A tyrosine at the end of a helix marked one edge of the site on the target, a RidA family protein from Pseudomonadota. The site ran along that helix and across a neighbouring strand and loop, and the binder was a nanobody. All structures and binding effects described here were computed, and none was measured in a laboratory.

Target sequence: MDQTLYLSGQVGLIPGTQKLIPGGIAEETRQTMDNIRQVLSAYSYELNDVVKCTVFLNDMKDFPAFNEAYKRYFQSGHLPARSTVGVSGLAMNAKVEVECFAAK

Starting nanobody: QVQLQESGGGLVQAGDSLRLSCTTSGSTPRLLGMGWFRQAPGEEREFGASITLTGRTYYADSVKGRFTISRDNAKNTVYLQMNSLKAEDTAVYYCAALRLRGTNLLYGTYYWGQGTQVTVSS

Structure prediction before any mutation:
Amino acid sequence: MDQTLYLSGQVGLIPGTQKLIPGGIAEETRQTMDNIRQVLSAYSYELNDVVKCTVFLNDMKDFPAFNEAYKRYFQSGHLPARSTVGVSGLAMNAKVEVECFAAK
Amino acid sequence: QVQLQESGGGLVQAGDSLRLSCTTSGSTPRLLGMGWFRQAPGEEREFGASITLTGRTYYADSVKGRFTISRDNAKNTVYLQMNSLKAEDTAVYYCAALRLRGTNLLYGTYYWGQGTQVTVSS
Repeated sequence: MDQTLYLSGQVGLIPGTQKLIPGGIAEETRQTMDNIRQVLSAYSYELNDVVKCTVFLNDMKDFPAFNEAYKRYFQSGHLPARSTVGVSGLAMNAKVEVECFAAK
Repeated sequence: QVQLQESGGGLVQAGDSLRLSCTTSGSTPRLLGMGWFRQAPGEEREFGASITLTGRTYYADSVKGRFTISRDNAKNTVYLQMNSLKAEDTAVYYCAALRLRGTNLLYGTYYWGQGTQVTVSS
């Protein structure tokens, strides 16, 4: 069987705390993606191993700012599959949550 | 199985600088990073600063701009450079290692050092 890592959905949590990073959707997206990178690294994976992400936005009006910050984490032509949906709320009143899985 | 040893604490005057060191031995799988917490008498232990496995740093608002965390991987040592010290910085400073449990950052486990006293007189 293939080696697949399923990550919990991540929010813009400052690692080692119970607090979201301040600064709005762009900062939360960057922190969320940095958290994904750190979890991947802890299991000896990297962002290039990510094959799909599901994005949950508390407000779909945030999509353009989310997308601009999100896409900078992946190489051109190597974006993972993605679904983005609006939801009525997220844990910790986060503006974004991203759930990914990776395969080698 | 990771063990943490702090050093560098002491008594200093307000406005002085001090550098704390934390040397690690042993290992833990899925280490996310290292950090410094502090505890003043009668208060709860509070987050000060952290550095992740990938090198990213985070600071509490109360120390941002004055404290700098860094790592020397060759020496298995994490440093906290504390500048412009204030009386309110007086505390026991604890080195911590954060281990990831599963893939959720909320479920990490801390390993703690013994602490080193920092006292800032006015």

Residues were numbered sequentially along each chain, not by an antibody scheme. Every substitution was made in the binder, on the running best, initially the starting nanobody.

## Round 1

Arg30→Tyr + Thr103→Leu + Leu105→Asn altered CDR1 and CDR3. On the target, Arg30 had touched Ala42 and Tyr43, and Leu105 had touched Leu13, Asn35 and Val39. Binder Thr103 had sat against target Leu7, Val39 and Tyr43, hydrogen-bonding to Ser8 and, through its backbone, Gln10. Carrying all three, the binder formed a far weaker predicted interaction than the running best. No reliable pose emerged, and the loss could not be assigned to one substitution.

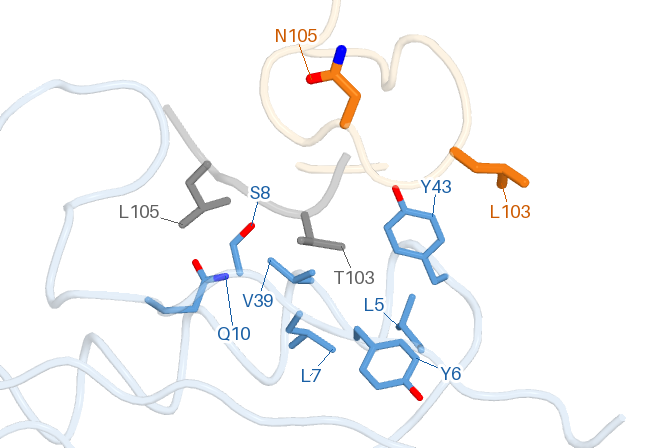
Thr103→Leu and Leu105→Asn, overlaid on the earlier pose, with old side chains gray, new ones orange and target residues, including Ser8 and Tyr43, blue. Here and below, any dashes link polar atoms that lie close in one sampled model; only those that persist from model to model count as bonds in the text.

## Round 2

Leu31→Phe + Leu98→Ile + Thr103→Gly replaced the same threonine and two leucines that had grazed target Ala42 and Gly16, respectively. The binder bearing them was predicted to engage less tightly than the running best. It could not be placed confidently; losing the threonine side chain was one plausible cause.

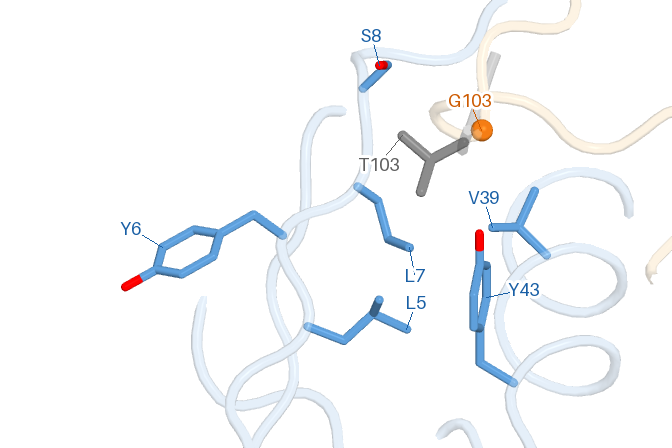
Thr103→Gly beside target Leu7, Ser8 and Tyr43.

## Round 3

Thr103→Val alone exchanged the hydroxyl beside target Ser8 for a methyl group. Had it gone ahead, the running best would have remained the better predicted binder. The pose was uncertain, but since valine nearly matches threonine in shape, the result suggested that the hydroxyl's hydrogen bonds mattered.

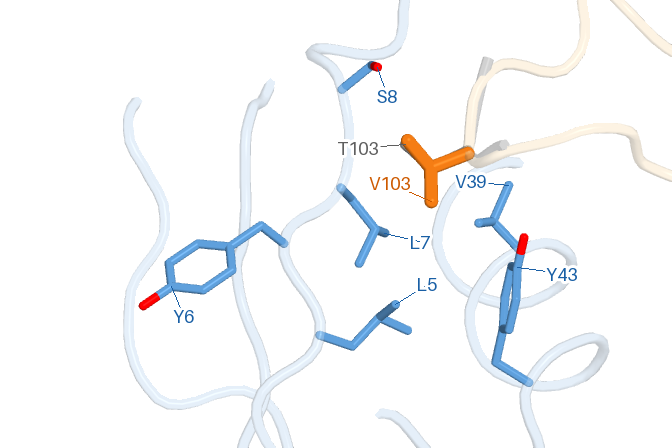
Thr103→Val beside target Leu7, Ser8 and Val39.

## Round 4

Asn104→Ser + Leu106→Arg changed CDR3 residues that had brushed target Ser8 and rested on Leu13, respectively. Against the target, the variant performed better in prediction and became the running best. Ser104 lightly touched target Ser8 and Gln10, while the backbone of Arg106 hydrogen-bonded to target Gln18. The loop may have settled more favourably, though neither substitution was tested alone.

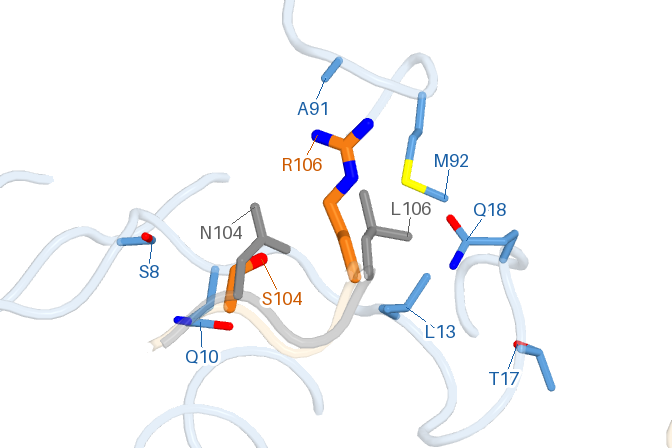
Asn104→Ser and Leu106→Arg near target Ser8, Leu13 and Gln18.

## Round 5

Thr54→Ile replaced a CDR2 residue that had scarcely reached target Gln38. Carrying it, the binder formed a stronger computed interaction than the running best, and it was kept. Ile54 lay against target Arg37 and Gln38, and binder Leu53 gained contact with Ser41. The larger nonpolar side chain probably covered the aliphatic stems of the arginine and glutamine.

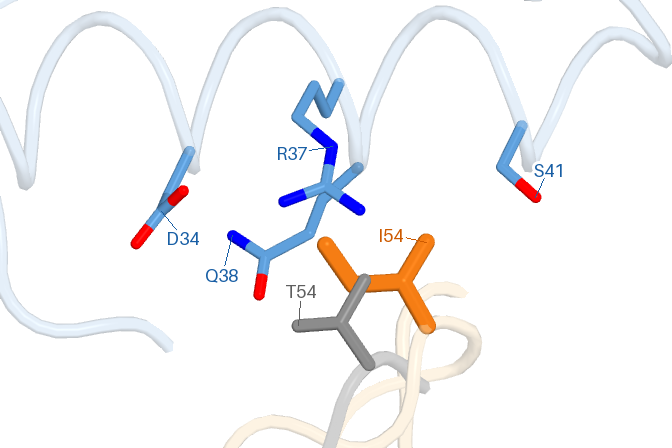
Thr54→Ile beside target Arg37 and Gln38.

## Round 6

Leu53→Ile reshaped the side chain resting on target Ser41 and Ala42. The binder bearing it was predicted to engage more tightly than the running best and succeeded it. Ile53 touched target Gln38 and Ser41, although binder Arg106 lost its bond to Gln18. Branching nearer the backbone may have improved the fit against Gln38.

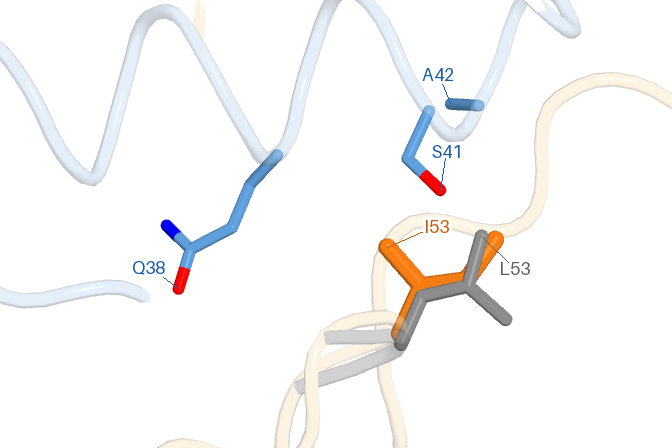
Leu53→Ile beside target Gln38, Ser41 and Ala42.

## Round 7

Leu32→Ile altered a CDR1 contact with target Gln38. If adopted, it was expected only to match the running best, and it was set aside. Ile32 kept that contact, suggesting that either isomer served.

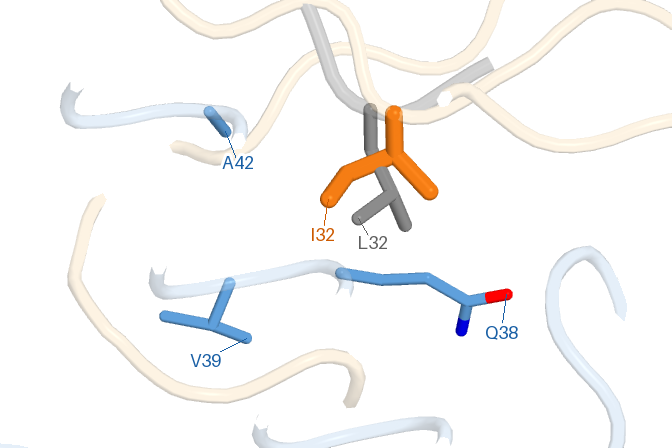
Leu32→Ile beside target Gln38, Val39 and Ala42.

## Round 8

Pro29→Phe changed a CDR1 residue with no persistent target contact. Against the target, the modelled variant performed far worse than the running best. It yielded no dependable pose, so contacts offered no explanation. Proline's rigid ring may have shaped the loop, or phenylalanine may have been too bulky.

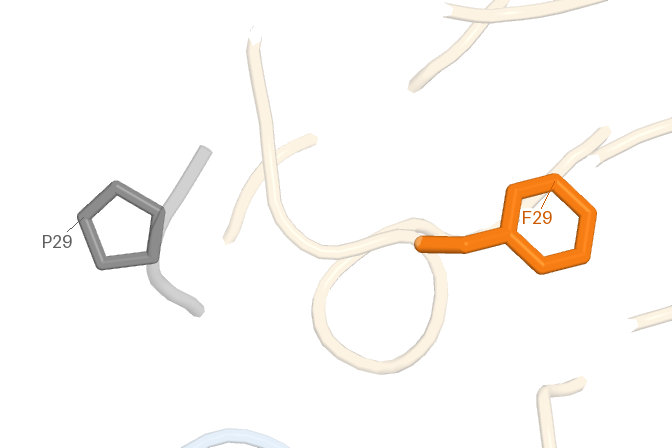
Pro29→Phe overlaid on the earlier pose, with no target residue near enough to draw.

## Round 9

Gly33→Phe added a ring where CDR1 had made no lasting contact. Carrying it, the binder matched the running best in predicted strength and was not retained. Phe33 covered target Pro15 and Gly16, and packing on the helix grew. However, binder Tyr110 lost its hydrogen bond to Gly16 and binder Arg106 left target Met92, so gains and losses may have cancelled.

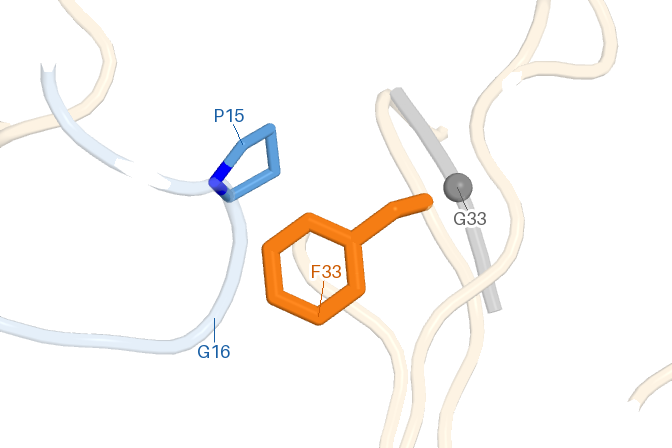
Gly33→Phe beside target Pro15 and Gly16.

## Round 10

Thr52→Gln lengthened a CDR2 residue that had touched target Pro15 and Gln38 and hydrogen-bonded to the latter. The binder bearing it was predicted to engage less tightly than the running best. Gln52 kept the packing but not the bond, and binder Ser50 lost its hydrogen bond to the Pro15 backbone. Glutamine was probably too long for this space.

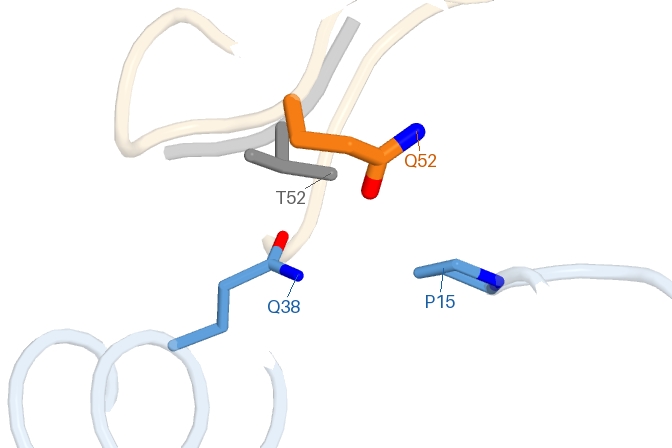
Thr52→Gln beside target Pro15 and Gln38.

## Round 11

Gly55→Asp placed a charge at a CDR2 position without stable target contact. Had it gone ahead, the running best would have been equalled in computed binding. Asp55 likewise stayed clear of the target, which probably explained the tolerance, and it was not kept.

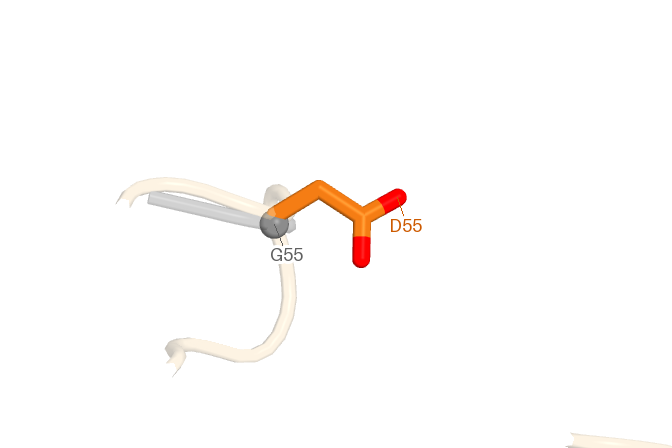
Gly55→Asp, with no target residue near enough to draw.

## Round 12

Gly33→Phe + Met34→Thr + Leu105→Val changed two non-contacting CDR1 residues and a leucine then lying on target Pro15 and Asn35. Against the target, the variant was predicted to perform on par with the running best, which stood. Val105 touched target Leu13 and Asn35, and its backbone bonded to Gln10. Phe33 again covered the target loop and Thr34 made no steady contact, while the losses of round 9 recurred, perhaps offsetting the gains.

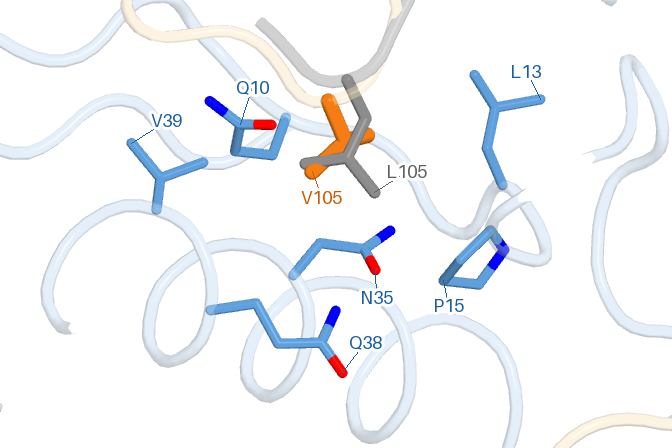
Leu105→Val near target Gln10, Leu13 and Asn35.

## Round 13

Gly33→Phe + Leu98→Tyr + Leu105→Val repeated two of those substitutions alongside one at Leu98, then without steady target contact. Carrying these, the binder formed a stronger predicted interaction than the running best, and all three were kept. Phe33 and Val105 made the same contacts as in round 12, while Tyr98 stayed off the target. Contacts did not explain the difference; gaining Tyr98 or retaining Met34 may have supported the binder's loops.

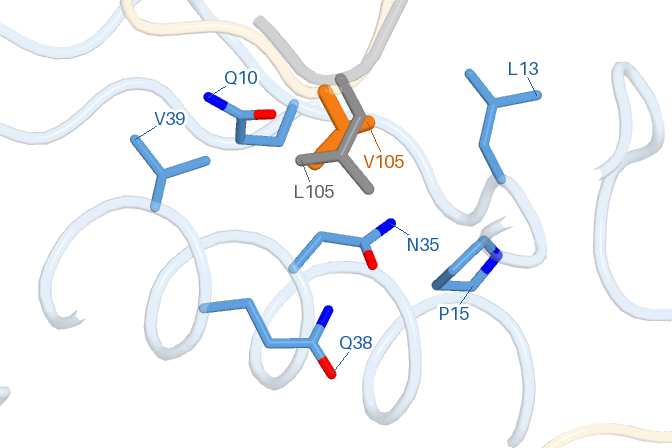
Leu105→Val near target Leu13, Pro15 and Asn35.

## Round 14

Tyr58→His shrank a CDR2 ring that had rested on target Ile14, Pro15 and Gln31 and hydrogen-bonded to Gln31. The binder bearing it was predicted to engage as tightly as the running best, which was unchanged. His58 kept only Ile14 and Pro15, suggesting that the Gln31 bond was dispensable.

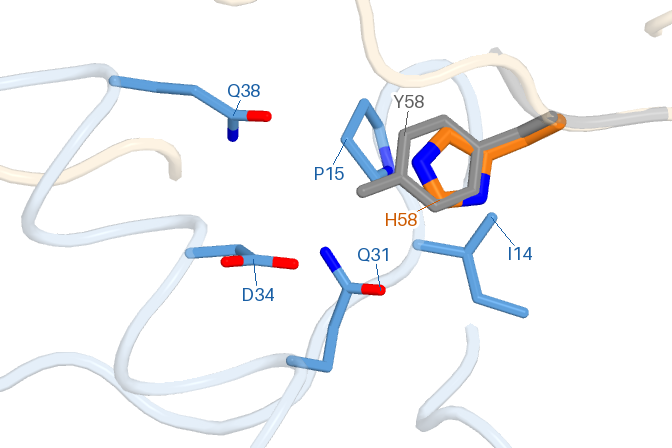
Tyr58→His beside target Ile14, Pro15 and Gln31.

## Round 15

Ile53→Asn + Val105→Ile changed one residue touching target Gln38, Ser41 and Ala42 and another touching Leu13 and Asn35. With this pair, the running best was outperformed in predicted binding, and both went forward. Asn53 lay against target Gln38 and hydrogen-bonded to its backbone, while Ile105 preserved the valine's contacts. The new bond, fuller packing by isoleucine, or both could have contributed.

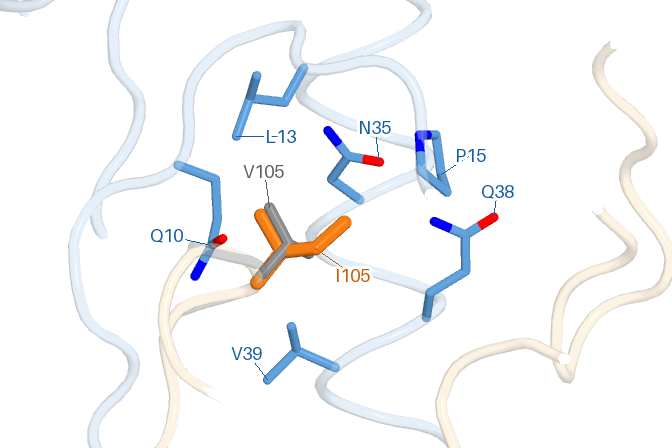
Val105→Ile near target Gln10, Leu13 and Asn35.

## Round 16

Arg56→Ser removed a CDR2 side chain that had formed a salt bridge with target Asp34 while lying near target Arg37. Against the target, the modelled variant performed on par with the running best and was set aside. Ser56 only grazed Asp34 and Gln38; relief from repulsion plausibly balanced the lost attraction.

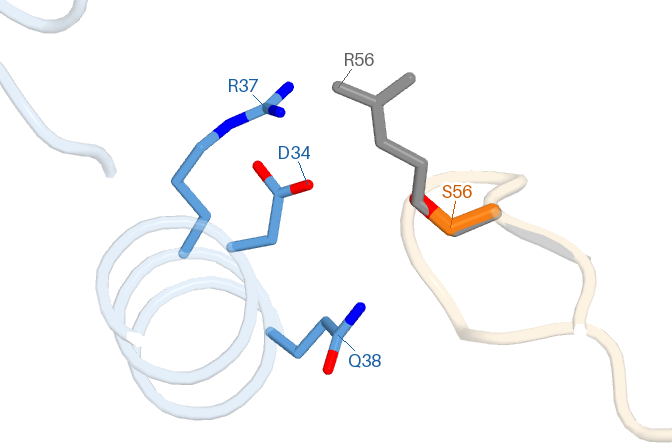
Arg56→Ser beside target Asp34, Arg37 and Gln38.

## Round 17

Asn53→Gln + Thr103→Lys replaced residues hydrogen-bonded to the target backbone, the first at Gln38 and the second at Tyr6 and Ser8. Carrying both, the binder formed a weaker predicted interaction than the running best. Gln53 lost steady contact. Lys103 packed along the target strand and kept its backbone bonds, but lacked those of the hydroxyl. Either longer side chain could have been responsible.

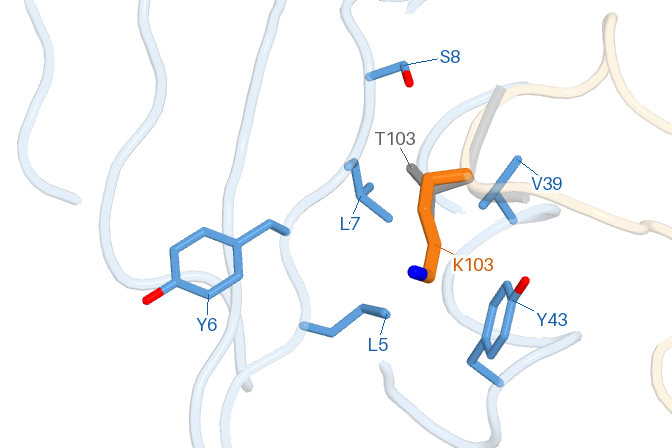
Thr103→Lys beside target Leu5, Tyr6, Leu7 and Ser8.

## Round 18

Leu32→Val + Asn53→Ile + Ile54→Thr altered three residues around target Gln38, the first also touching Val39 and the third Arg37. The binder bearing them was predicted to engage less tightly than the running best. Val32 scarcely reached the helix and Ile53 touched only target Ser41. Thr54 gained hydrogen bonds to Gln38, apparently too little to compensate.

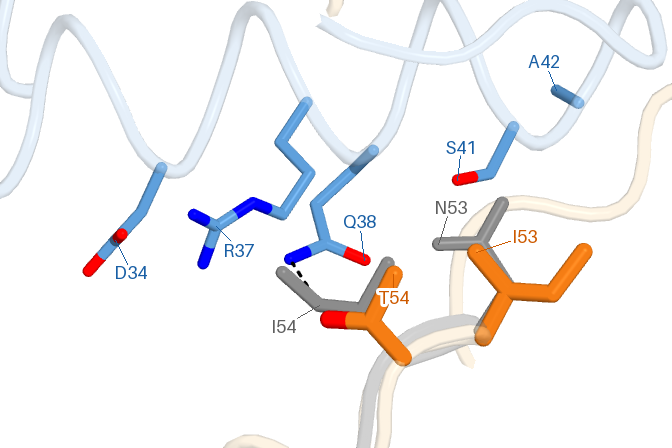
Ile54→Thr and Asn53→Ile near target Arg37, Gln38 and Ser41.

## Round 19

Phe33→Gly + Asn53→Leu + Ser104→Asn restored three starting residues. Those replaced had, respectively, covered target Pro15 and Gly16, bonded to Gln38 and brushed Ser8 to Gln10. Had these gone ahead, the running best would have been the better predicted binder by far. Gly33 lost contact, Leu53 touched target Ser41 and Asn104 lay on Ser8, while binder Phe47 and Ser50 lost contacts with the target loop. Loosening at both loop and helix probably accounted for the fall.

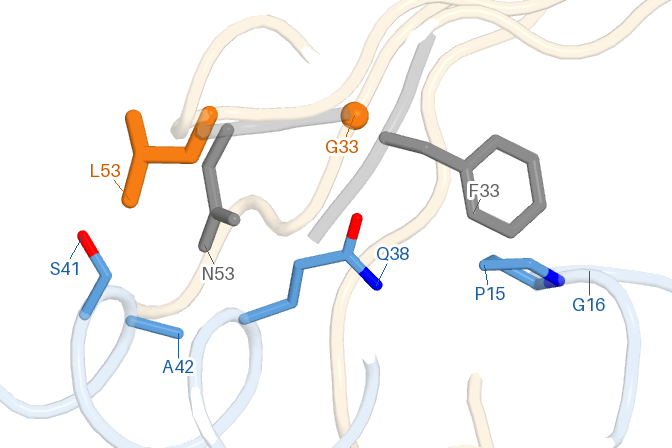
Asn53→Leu and Phe33→Gly near target Pro15, Gly16, Gln38 and Ser41.

## The preferred interface

The best design came from round 15, with a confidently modelled interface and far better predicted binding than the start. It carried Gly33→Phe + Leu53→Asn + Thr54→Ile + Leu98→Tyr + Asn104→Ser + Leu105→Ile + Leu106→Arg.

Final nanobody: QVQLQESGGGLVQAGDSLRLSCTTSGSTPRLLFMGWFRQAPGEEREFGASITNIGRTYYADSVKGRFTISRDNAKNTVYLQMNSLKAEDTAVYYCAAYRLRGTSIRYGTYYWGQGTQVTVSS

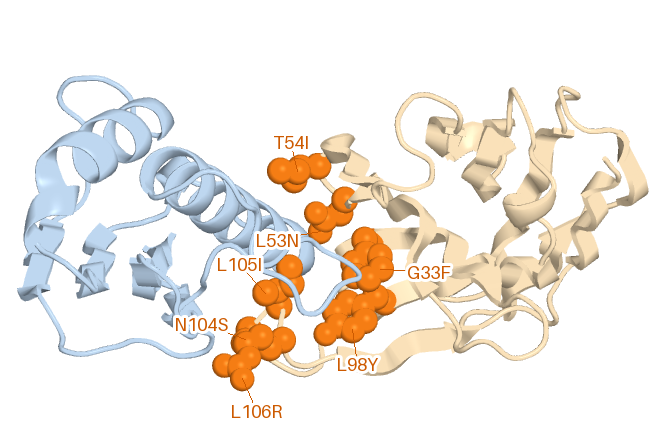
The final complex, with the target pale blue, the binder pale orange and side chains differing from the start as orange spheres.

In CDR3, the predictions favoured threonine at 103, whose hydroxyl bonded to target Tyr6 and Ser8, and a branched nonpolar residue at 105 against target Leu13 and Asn35. Around target Gln38, they favoured short hydrogen-bonding side chains at binder positions 52 and 53, flanked by leucine or isoleucine at 32 and isoleucine at 54. Rings at binder positions 33 and 58 covered the target's Pro15 loop, although Phe33 brought no gain alone, and Tyr98, Ser104 and Arg106 entered only in combinations. Charge at binder positions 55 and 56 made little computed difference. The predictions argued against removing the binder's Thr103 hydroxyl, exchanging its Pro29 for a bulky ring, or placing glutamine at 52 and possibly 53, where shorter polar side chains already met their partners.